Interviewer: The target is the protein component of bacterial ribonuclease P: MSFKFSRARRIRTRTEFQYIYEHGRLYKDEYFRIFYVRTDPTEPGRLGLSISKKLGKAHVRNRLKRLIREGFRTHPELTAGLEMIVQPRSEALTLTSTQFSQRFVAALTALRAR

The starting design is an 84-residue minibinder: PPPPPEEDGEEDEDFESPREFILEMLREFLRDRKEGNNPNNGNRFEFYNADGELEASLSEEEFLEILLYLLERMLAKEEEEEEQ

Modelled complex:
């Protein structure tokens, strides 16, 4: 209850998107593009999803959203202190759900080592 | 002989930079309007907290405003750097 309602986690404005985009760094691999900024490492992470309509119809895009949300939620050790916008690339459509989640965790691991 | 490690052929629409991201999103916005799509039926950008709970969603119009603002910011930044 307490940490779920922190002010930083309730930012729901376009200003946050603008900030990440103007001041963030880009991580890119075969399956993901991730724009991210570092915040206070003791704060939980925050996830933005940007999924192009070119990737498919709503149910295809919703599947990708769920997989990214689940990978983000279940790996706080990789996402704490980061605010990010995740864009799956079209190559990600060929992955099974297990492969997708593994590749997403790998991307988070790689960008964090920077 | 082809160039180096990054294969950029059919994947040129993938974004390498904020500028390329902004331009592609504007292109998608214009395409949707030409096809007569309902603006509320277009792409929406969503923000989630660490627990996976939705915190915000952007309409197409809100997204367009952000893109235009970011373009203005990039142009102003380029002008400042020309003072070097």
């Amino acid at each position: 209850m307490s940490f779920k309602f922190s002010r930083a986690r309730r930012i729901r404005t376009r200003t946050e998107f603008q900030y990440i985009y103007e001041h963030g760094r880009l991580y890119k691999d075969e399956y993901f593009r991730i724009f991210y900024v570092r915040t206070d490492p003791t704060e939980p992470g925050r996830l933005g999803l940007s999924i192009s309509k070119k990737l498919g119809k709503a149910h295809v895009r919703n599947r990708l959203k769920r997989l990214i949300r689940e990978g983000f939620r279940t790996h706080p050790e990789l996402t704490a202190g980061l605010e990010m916008i995740v864009q799956p690339r079209s190559e990600a459509l060929t992955l099974t759900s297990t492969q997708f989640s593994q590749r997403f965790v790998a991307a988070l691991t790689a960008l964090r080592a920077r | 002989p082809p160039p180096p490690p990054e294969e950029d052929g059919e994947e040129d629409e993938d974004f390498e930079s904020p500028r390329e991201f902004i331009l592609e999103m504007l292109r998608e916005f214009l395409r949707d309007r030409k096809e007569g799509n309902n603006p509320n039926n277009g792409n929406r950008f969503e923000f989630y907290n660490a627990d996976g709970e939705l915190e915000a969603s952007l309409s197409e119009e809100e997204f367009l405003e952000i893109l235009l603002y970011l373009l203005e910011r990039m142009l102003a930044k380029e002008e400042e750097e020309e003072e070097q």

Where do they meet?

Designer: The binder's first strand pairs with the target strand carrying Leu47 and Leu49, while its helices cover target Phe17 and Tyr21. Basic target residues, including Arg14, Arg46 and Lys65, border the site. All structures and binding outcomes here are computed, not measured.

Interviewer: Does a candidate with Met25Tyr, Tyr48Leu and Glu65Arg leave binding unchanged?

Designer: No, predicted binding goes down, and no reliable pose emerges. Originally, binder Met25 grazes target Ser50, Tyr48 lies against target Leu47, Leu49 and Arg69, and Glu65 forms a salt bridge with target Arg14. Arginine facing arginine could repel, but no swap can be blamed individually.

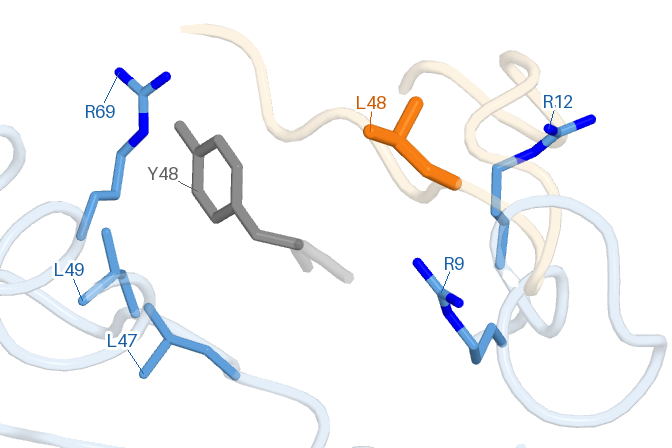
Tyr48Leu overlaid on the earlier pose near target Leu47, Leu49 and Arg69, with the old side chain gray, the new orange and target residues blue. In every panel, a dashed line is a polar contact in that particular model; the description keeps to bonds found in a majority of the models.

Interviewer: Is Glu46Pro a help, a hindrance, or neither?

Designer: A predicted hindrance. Binder Glu46 makes a backbone hydrogen bond with target Leu49 and a salt bridge with target Lys65. Proline removes the charge and constrains the backbone, but without a trustworthy pose the cause stays open.

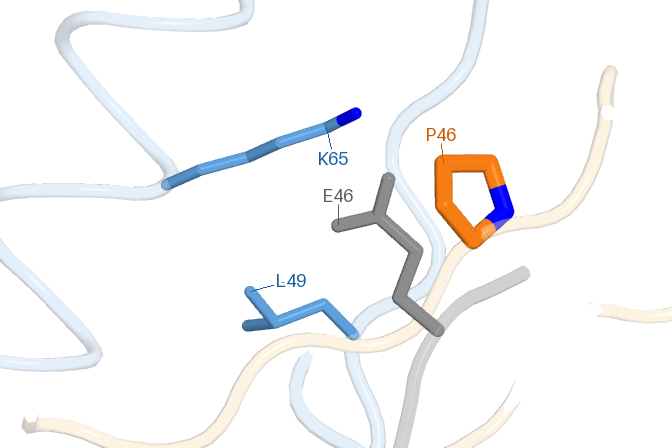
Glu46Pro overlaid on the earlier pose near target Leu49 and Lys65.

Interviewer: Is binding lower or higher after Phe45Ile, Glu62Leu and Leu70Ala?

Designer: Lower, in the prediction, with the binder's placement uncertain. Its Phe45 rests on target Ser50, Glu62 has no lasting partner, and Leu70 covers target Phe17, Gln18 and Tyr21. Alanine would cover less of that surface, though the swaps' effects cannot be separated.

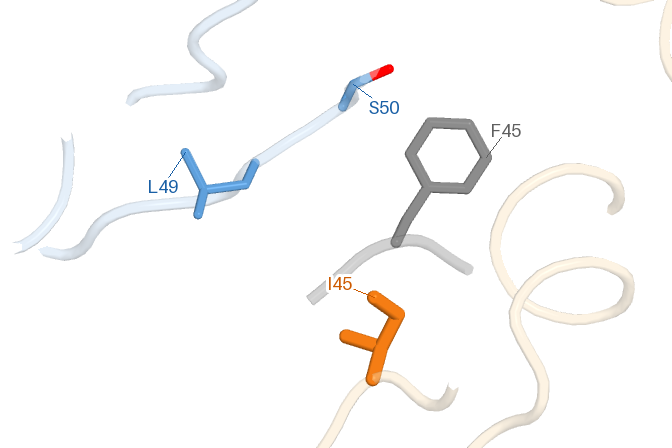
Phe45Ile overlaid on the earlier pose near target Leu49 and Ser50.

Interviewer: Would Arg19Tyr be worth keeping?

Designer: No, predicted binding declines and the pose becomes unreliable. Binder Arg19 has no persistent contact with the target, so the contacts don't explain this.

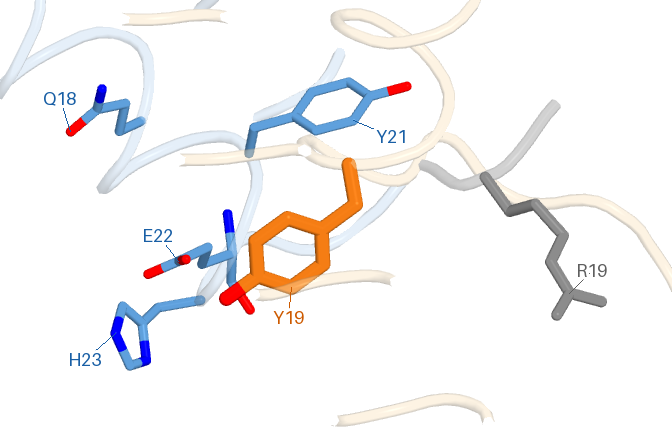
Arg19Tyr overlaid on the earlier pose near target Gln18, Tyr21, Glu22 and His23.

Interviewer: Do Asp14Gln, Pro18Lys and Phe21Trp together leave binding unchanged?

Designer: No, predicted binding goes up greatly, making this the best design so far. All sit in the binder's first helix. Asp14 has no regular partner, whereas Gln14 lies against target Arg25 and Leu26 and hydrogen-bonds to the latter's backbone. Pro18 simply touches target Tyr21; Lys18 hydrogen-bonds to the backbone of target Tyr21, Glu22 and Gly24. That is a helix end, where exposed carbonyls suit a positive charge.

Trp21 keeps phenylalanine's contacts with target Tyr21 and Phe35, reaches target Arg33, and hydrogen-bonds to target Gln87. The pose also shifts, so credit belongs to the set.

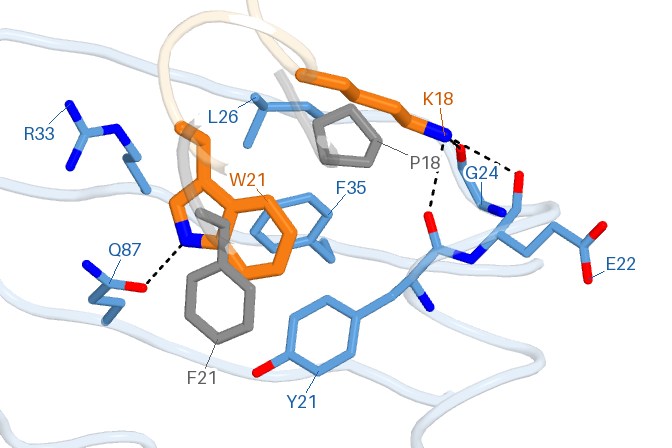
Phe21Trp and Pro18Lys with target Tyr21, Glu22, Gly24, Phe35 and Gln87.

Interviewer: What is your verdict on adding Met25Glu?

Designer: A predicted help, and it joins the best design so far. Binder Met25 only brushes target Gln87, while glutamate hydrogen-bonds to it. A carboxylate probably suits that amide better, even though binder Glu24 loses its salt bridge with target Lys54.

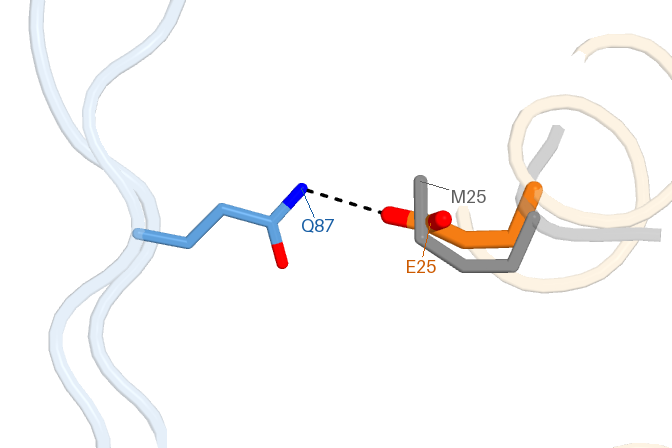
Met25Glu with target Gln87.

Interviewer: Is binding lower or higher after Leu70Asn?

Designer: Far lower, as modelled. Leu70, in the binder's second helix, sits against target Tyr21 and Glu22. Asparagine still touches the tyrosine and hydrogen-bonds to the Glu22 backbone, but binder Lys18 loses its bond to that backbone. A polar group seems a poor substitute for hydrophobic cover here.

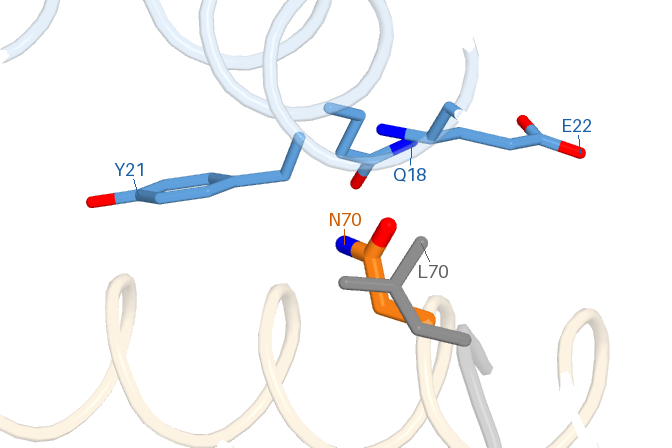
Leu70Asn with target Gln18, Tyr21 and Glu22.

Interviewer: If Leu58Lys were adopted, would it be worth keeping?

Designer: No, computed binding declines. Leu58, on the binder's second strand, touches target Arg14 and Phe17; lysine retains only Phe17. A positive charge beside that arginine is plausibly unwelcome. Binder Trp21 also loses its hydrogen bond to target Gln87.

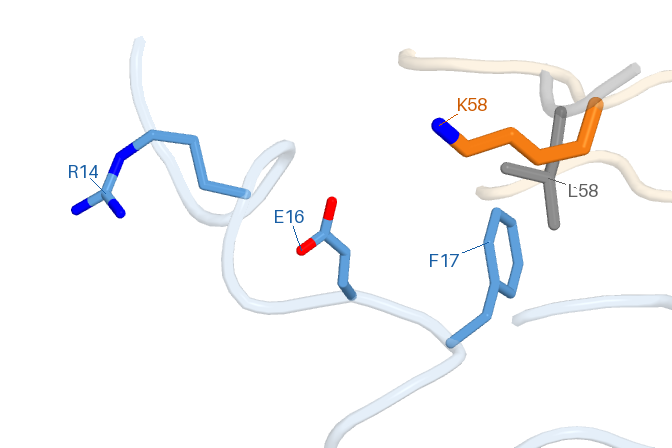
Leu58Lys with target Arg14, Glu16 and Phe17.

Interviewer: Does Glu65Ile leave binding unchanged?

Designer: No, it is predicted to fall. Binder Glu65 leans on target Arg14 and pairs with its charge, while isoleucine hardly reaches it. Losing that salt bridge is the likely cost, which fits the earlier decline when arginine occupies this position.

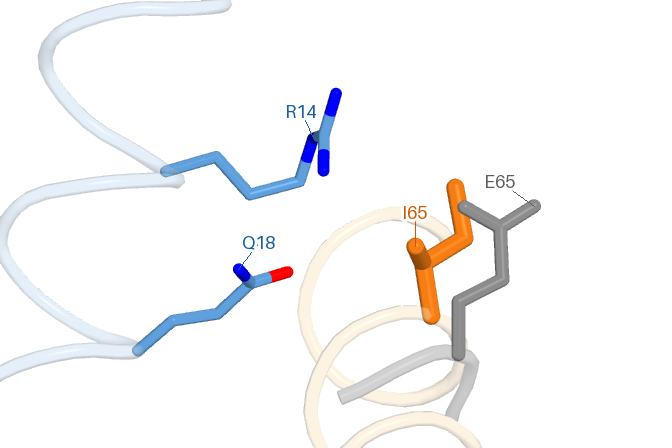
Glu65Ile with target Arg14 and Gln18.

Interviewer: Does Glu60Arg help, hinder, or neither?

Designer: Neither, really, by prediction, so it isn't carried forward. Binder Glu60 forms a salt bridge with target Lys53, and arginine finds no stable partner. That bridge apparently contributes little, perhaps because water competes for exposed charges.

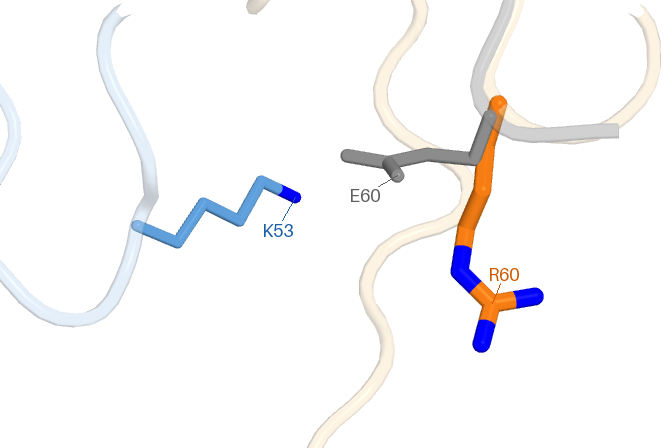
Glu60Arg with target Lys53.

Interviewer: Is binding lower or higher with Glu10Tyr?

Designer: Predicted binding is much lower, and there is no dependable pose. Glu10, early in the binder's first helix, lies against target Arg25 and forms a salt bridge with it. Tyrosine cannot supply that charge, which may help position this end of the helix.

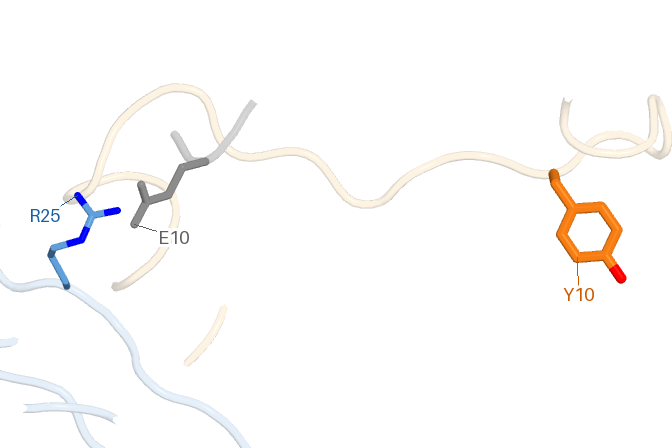
Glu10Tyr overlaid on the earlier pose near target Arg25.

Interviewer: Would Glu11Tyr, Glu46Arg and Ala50Asn be worth adopting together?

Designer: No, expected binding drops sharply, leaving the placement unclear. Binder Glu11 and Glu46 form salt bridges with target Arg25 and Lys65 respectively, and Ala50 touches target Pro44 from a loop. Removing acids from a basic surface is a plausible cause, but no swap is isolated.

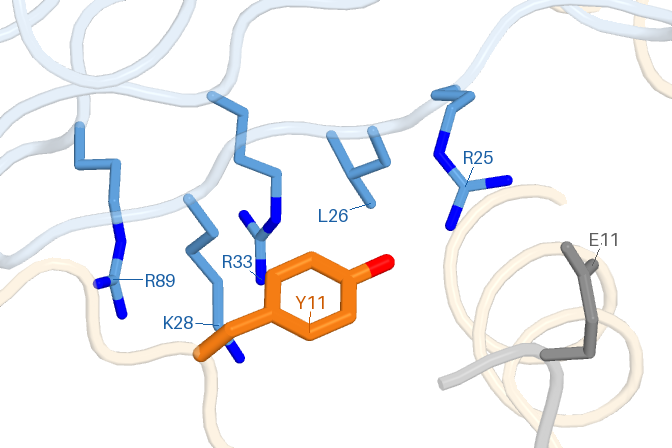
Glu11Tyr overlaid on the earlier pose near target Arg25, Leu26 and Lys28.

Interviewer: Does Lys18Gln leave binding unchanged?

Designer: No, modelled binding goes down steeply. Binder Lys18 bonds to the backbone of target Tyr21, Glu22 and Gly24 and lies along target Leu26. Glutamine keeps only the Tyr21 bond, and binder Glu11 loses its bridge to target Arg25. Capping this helix end seems to need lysine's reach and charge.

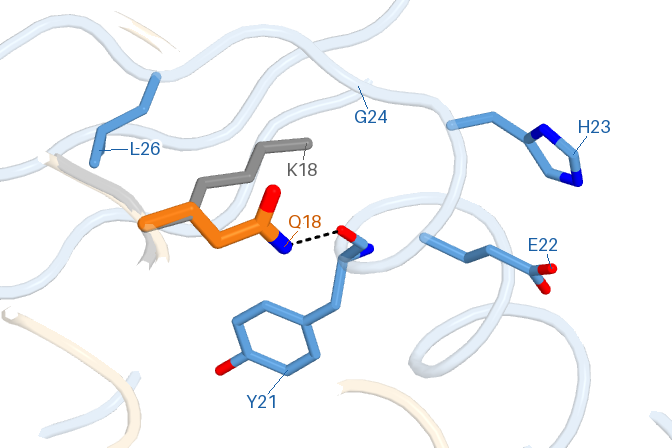
Lys18Gln with target Tyr21, Glu22, Gly24 and Leu26.

Interviewer: And Trp21Ala: help, hindrance, or neither?

Designer: A large predicted hindrance. Binder Trp21 fits against target Tyr21, Arg33 and Phe35 and hydrogen-bonds to target Gln87. Alanine loses that bond and only skims the surface. Neighbouring binder residues gain contacts, but apparently cannot replace the broad aromatic ring.

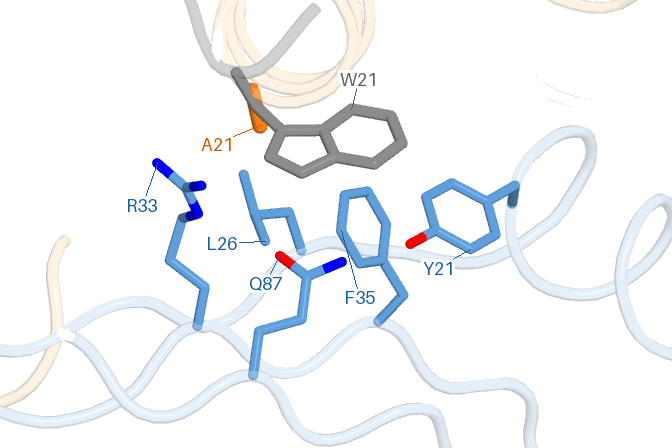
Trp21Ala with target Tyr21, Arg33, Phe35 and Gln87.

Interviewer: Is binding lower or higher after Arg44Thr?

Designer: Neither; the prediction is essentially the same, so arginine stays. Threonine gives up binder Arg44's hydrogen bond to target Ser50 and touches target Lys65, but both pair with the backbone of target Ile51. That strand pairing may matter more than the side chain.

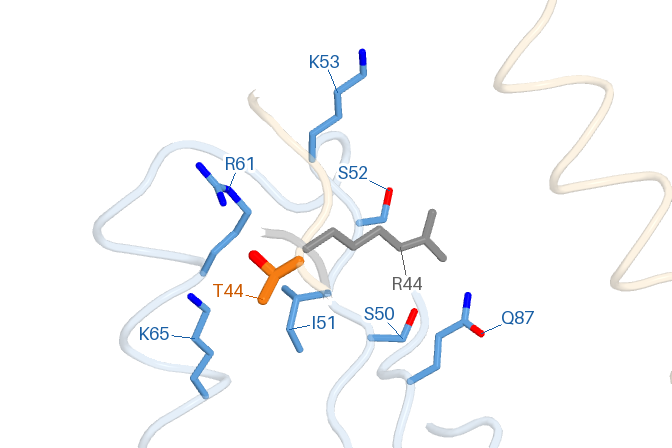
Arg44Thr with target Ser50, Ile51, Ser52 and Lys65.

Interviewer: Would Phe45Leu be worth keeping?

Designer: Yes, predicted binding improves, and this becomes the best design so far. Both side chains touch target Phe17 and Ser50, so the local contacts don't explain it. Elsewhere, binder Glu62 gains a salt bridge with target Arg10 and binder Ile66 meets target Tyr21, while some other contacts disappear. Leucine may let the second helix settle better. The earlier decline with isoleucine involves other swaps, so it is no direct comparison.

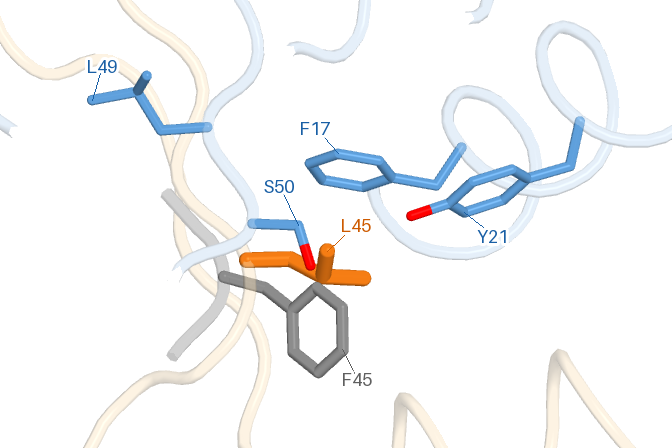
Phe45Leu with target Phe17, Tyr21, Leu49 and Ser50.

Interviewer: Do Ser17Met, Glu46Pro and Phe47Met leave binding unchanged?

Designer: Yes, roughly unchanged in the prediction, and they aren't kept. Binder Ser17 grazes target Leu26, whereas methionine lies against it and target Lys28. Pro46 loses the bridge to target Lys65 but retains a backbone bond with target Leu49, presumably through its carbonyl. Met47 keeps target Phe17, Arg46 and Gly48, exchanging target Glu16 and Ile20 for target Leu47. Gains and losses may cancel. Proline's effect seems to depend on context, since alone it weakens the starting design's predicted binding.

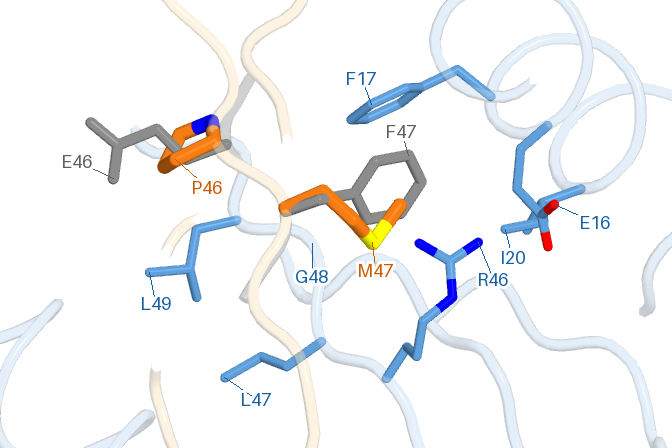
Phe47Met and Glu46Pro with target Phe17, Ile20, Arg46 and Leu49.

Interviewer: What is your verdict on Glu55Val?

Designer: A hindrance to predicted binding. Glu55, on the binder's second strand, forms a salt bridge with target Arg46. Valine is short and uncharged and scarcely meets it, which probably accounts for the decline. Binder Gly52 also loses its hydrogen bond to target Arg69.

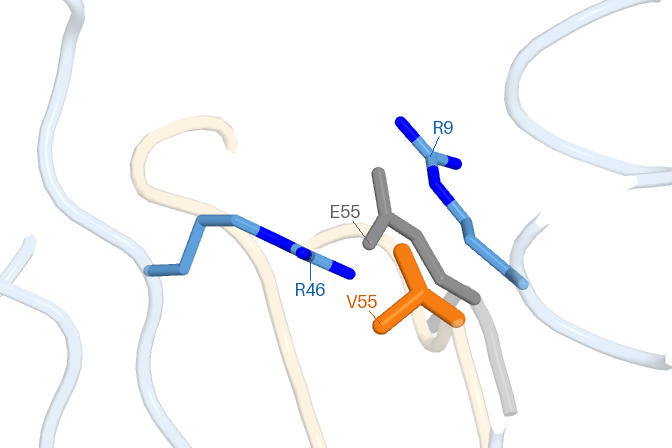
Glu55Val with target Arg9 and Arg46.

Interviewer: Is binding lower or higher after Asn41Asp?

Designer: Neither; computed binding is about the same, so asparagine stays. Either residue in this binder loop only glances off target Lys53, so the added charge seems too loosely engaged to matter.

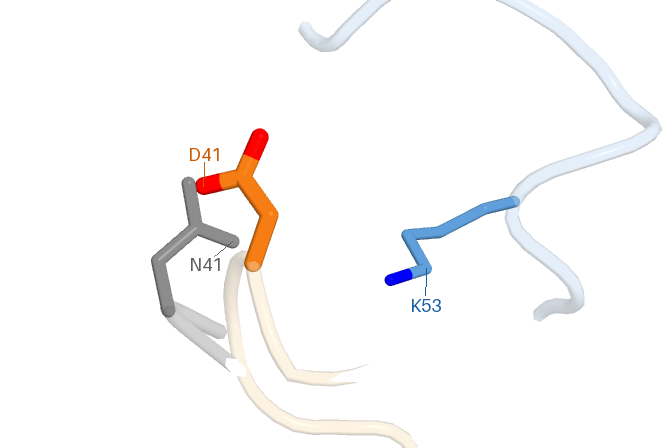
Asn41Asp with target Lys53.

Interviewer: Which design is best overall?

Designer: The one carrying Asp14Gln, Pro18Lys, Phe21Trp, Met25Glu and Phe45Leu. It has a confidently modelled interface and is predicted to bind far better than the start: PPPPPEEDGEEDEQFESKREWILEELREFLRDRKEGNNPNNGNRLEFYNADGELEASLSEEEFLEILLYLLERMLAKEEEEEEQ

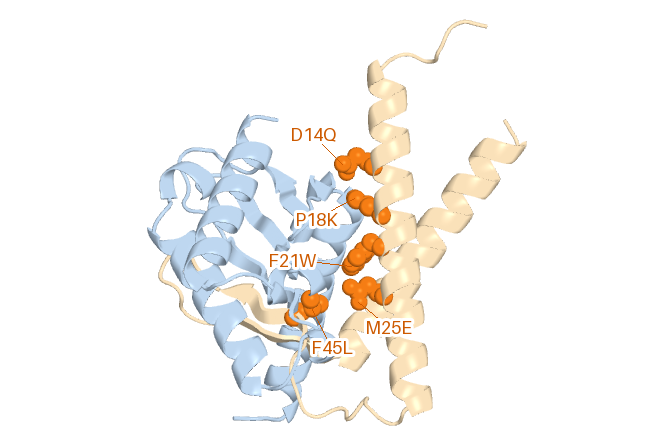
The final complex, with the target pale blue, the binder pale orange and side chains that differ from the start as orange spheres.

Interviewer: What does this target want from a binder?

Designer: The predictions favor strand pairing through binder positions 44, 46 and 48, alongside hydrophobic cover for the target's aromatic residues. That means tryptophan at binder position 21 against target Tyr21 and Phe35, leucine at 45 and 58 against target Phe17, and leucine at 70 against target Tyr21.

Around these, they favor lysine at binder position 18 to cap the target helix, and glutamate at 25 for target Gln87. Glutamates at 10, 55 and 65 are favored for their likely pairing with target Arg25, Arg46 and Arg14, whereas binder positions 41 and 60, near target Lys53, tolerate a change of charge.

They argue against shrinking the tryptophan, neutralizing the lysine, making positions 58 or 70 polar, or replacing those arginine-facing glutamates with hydrophobic side chains.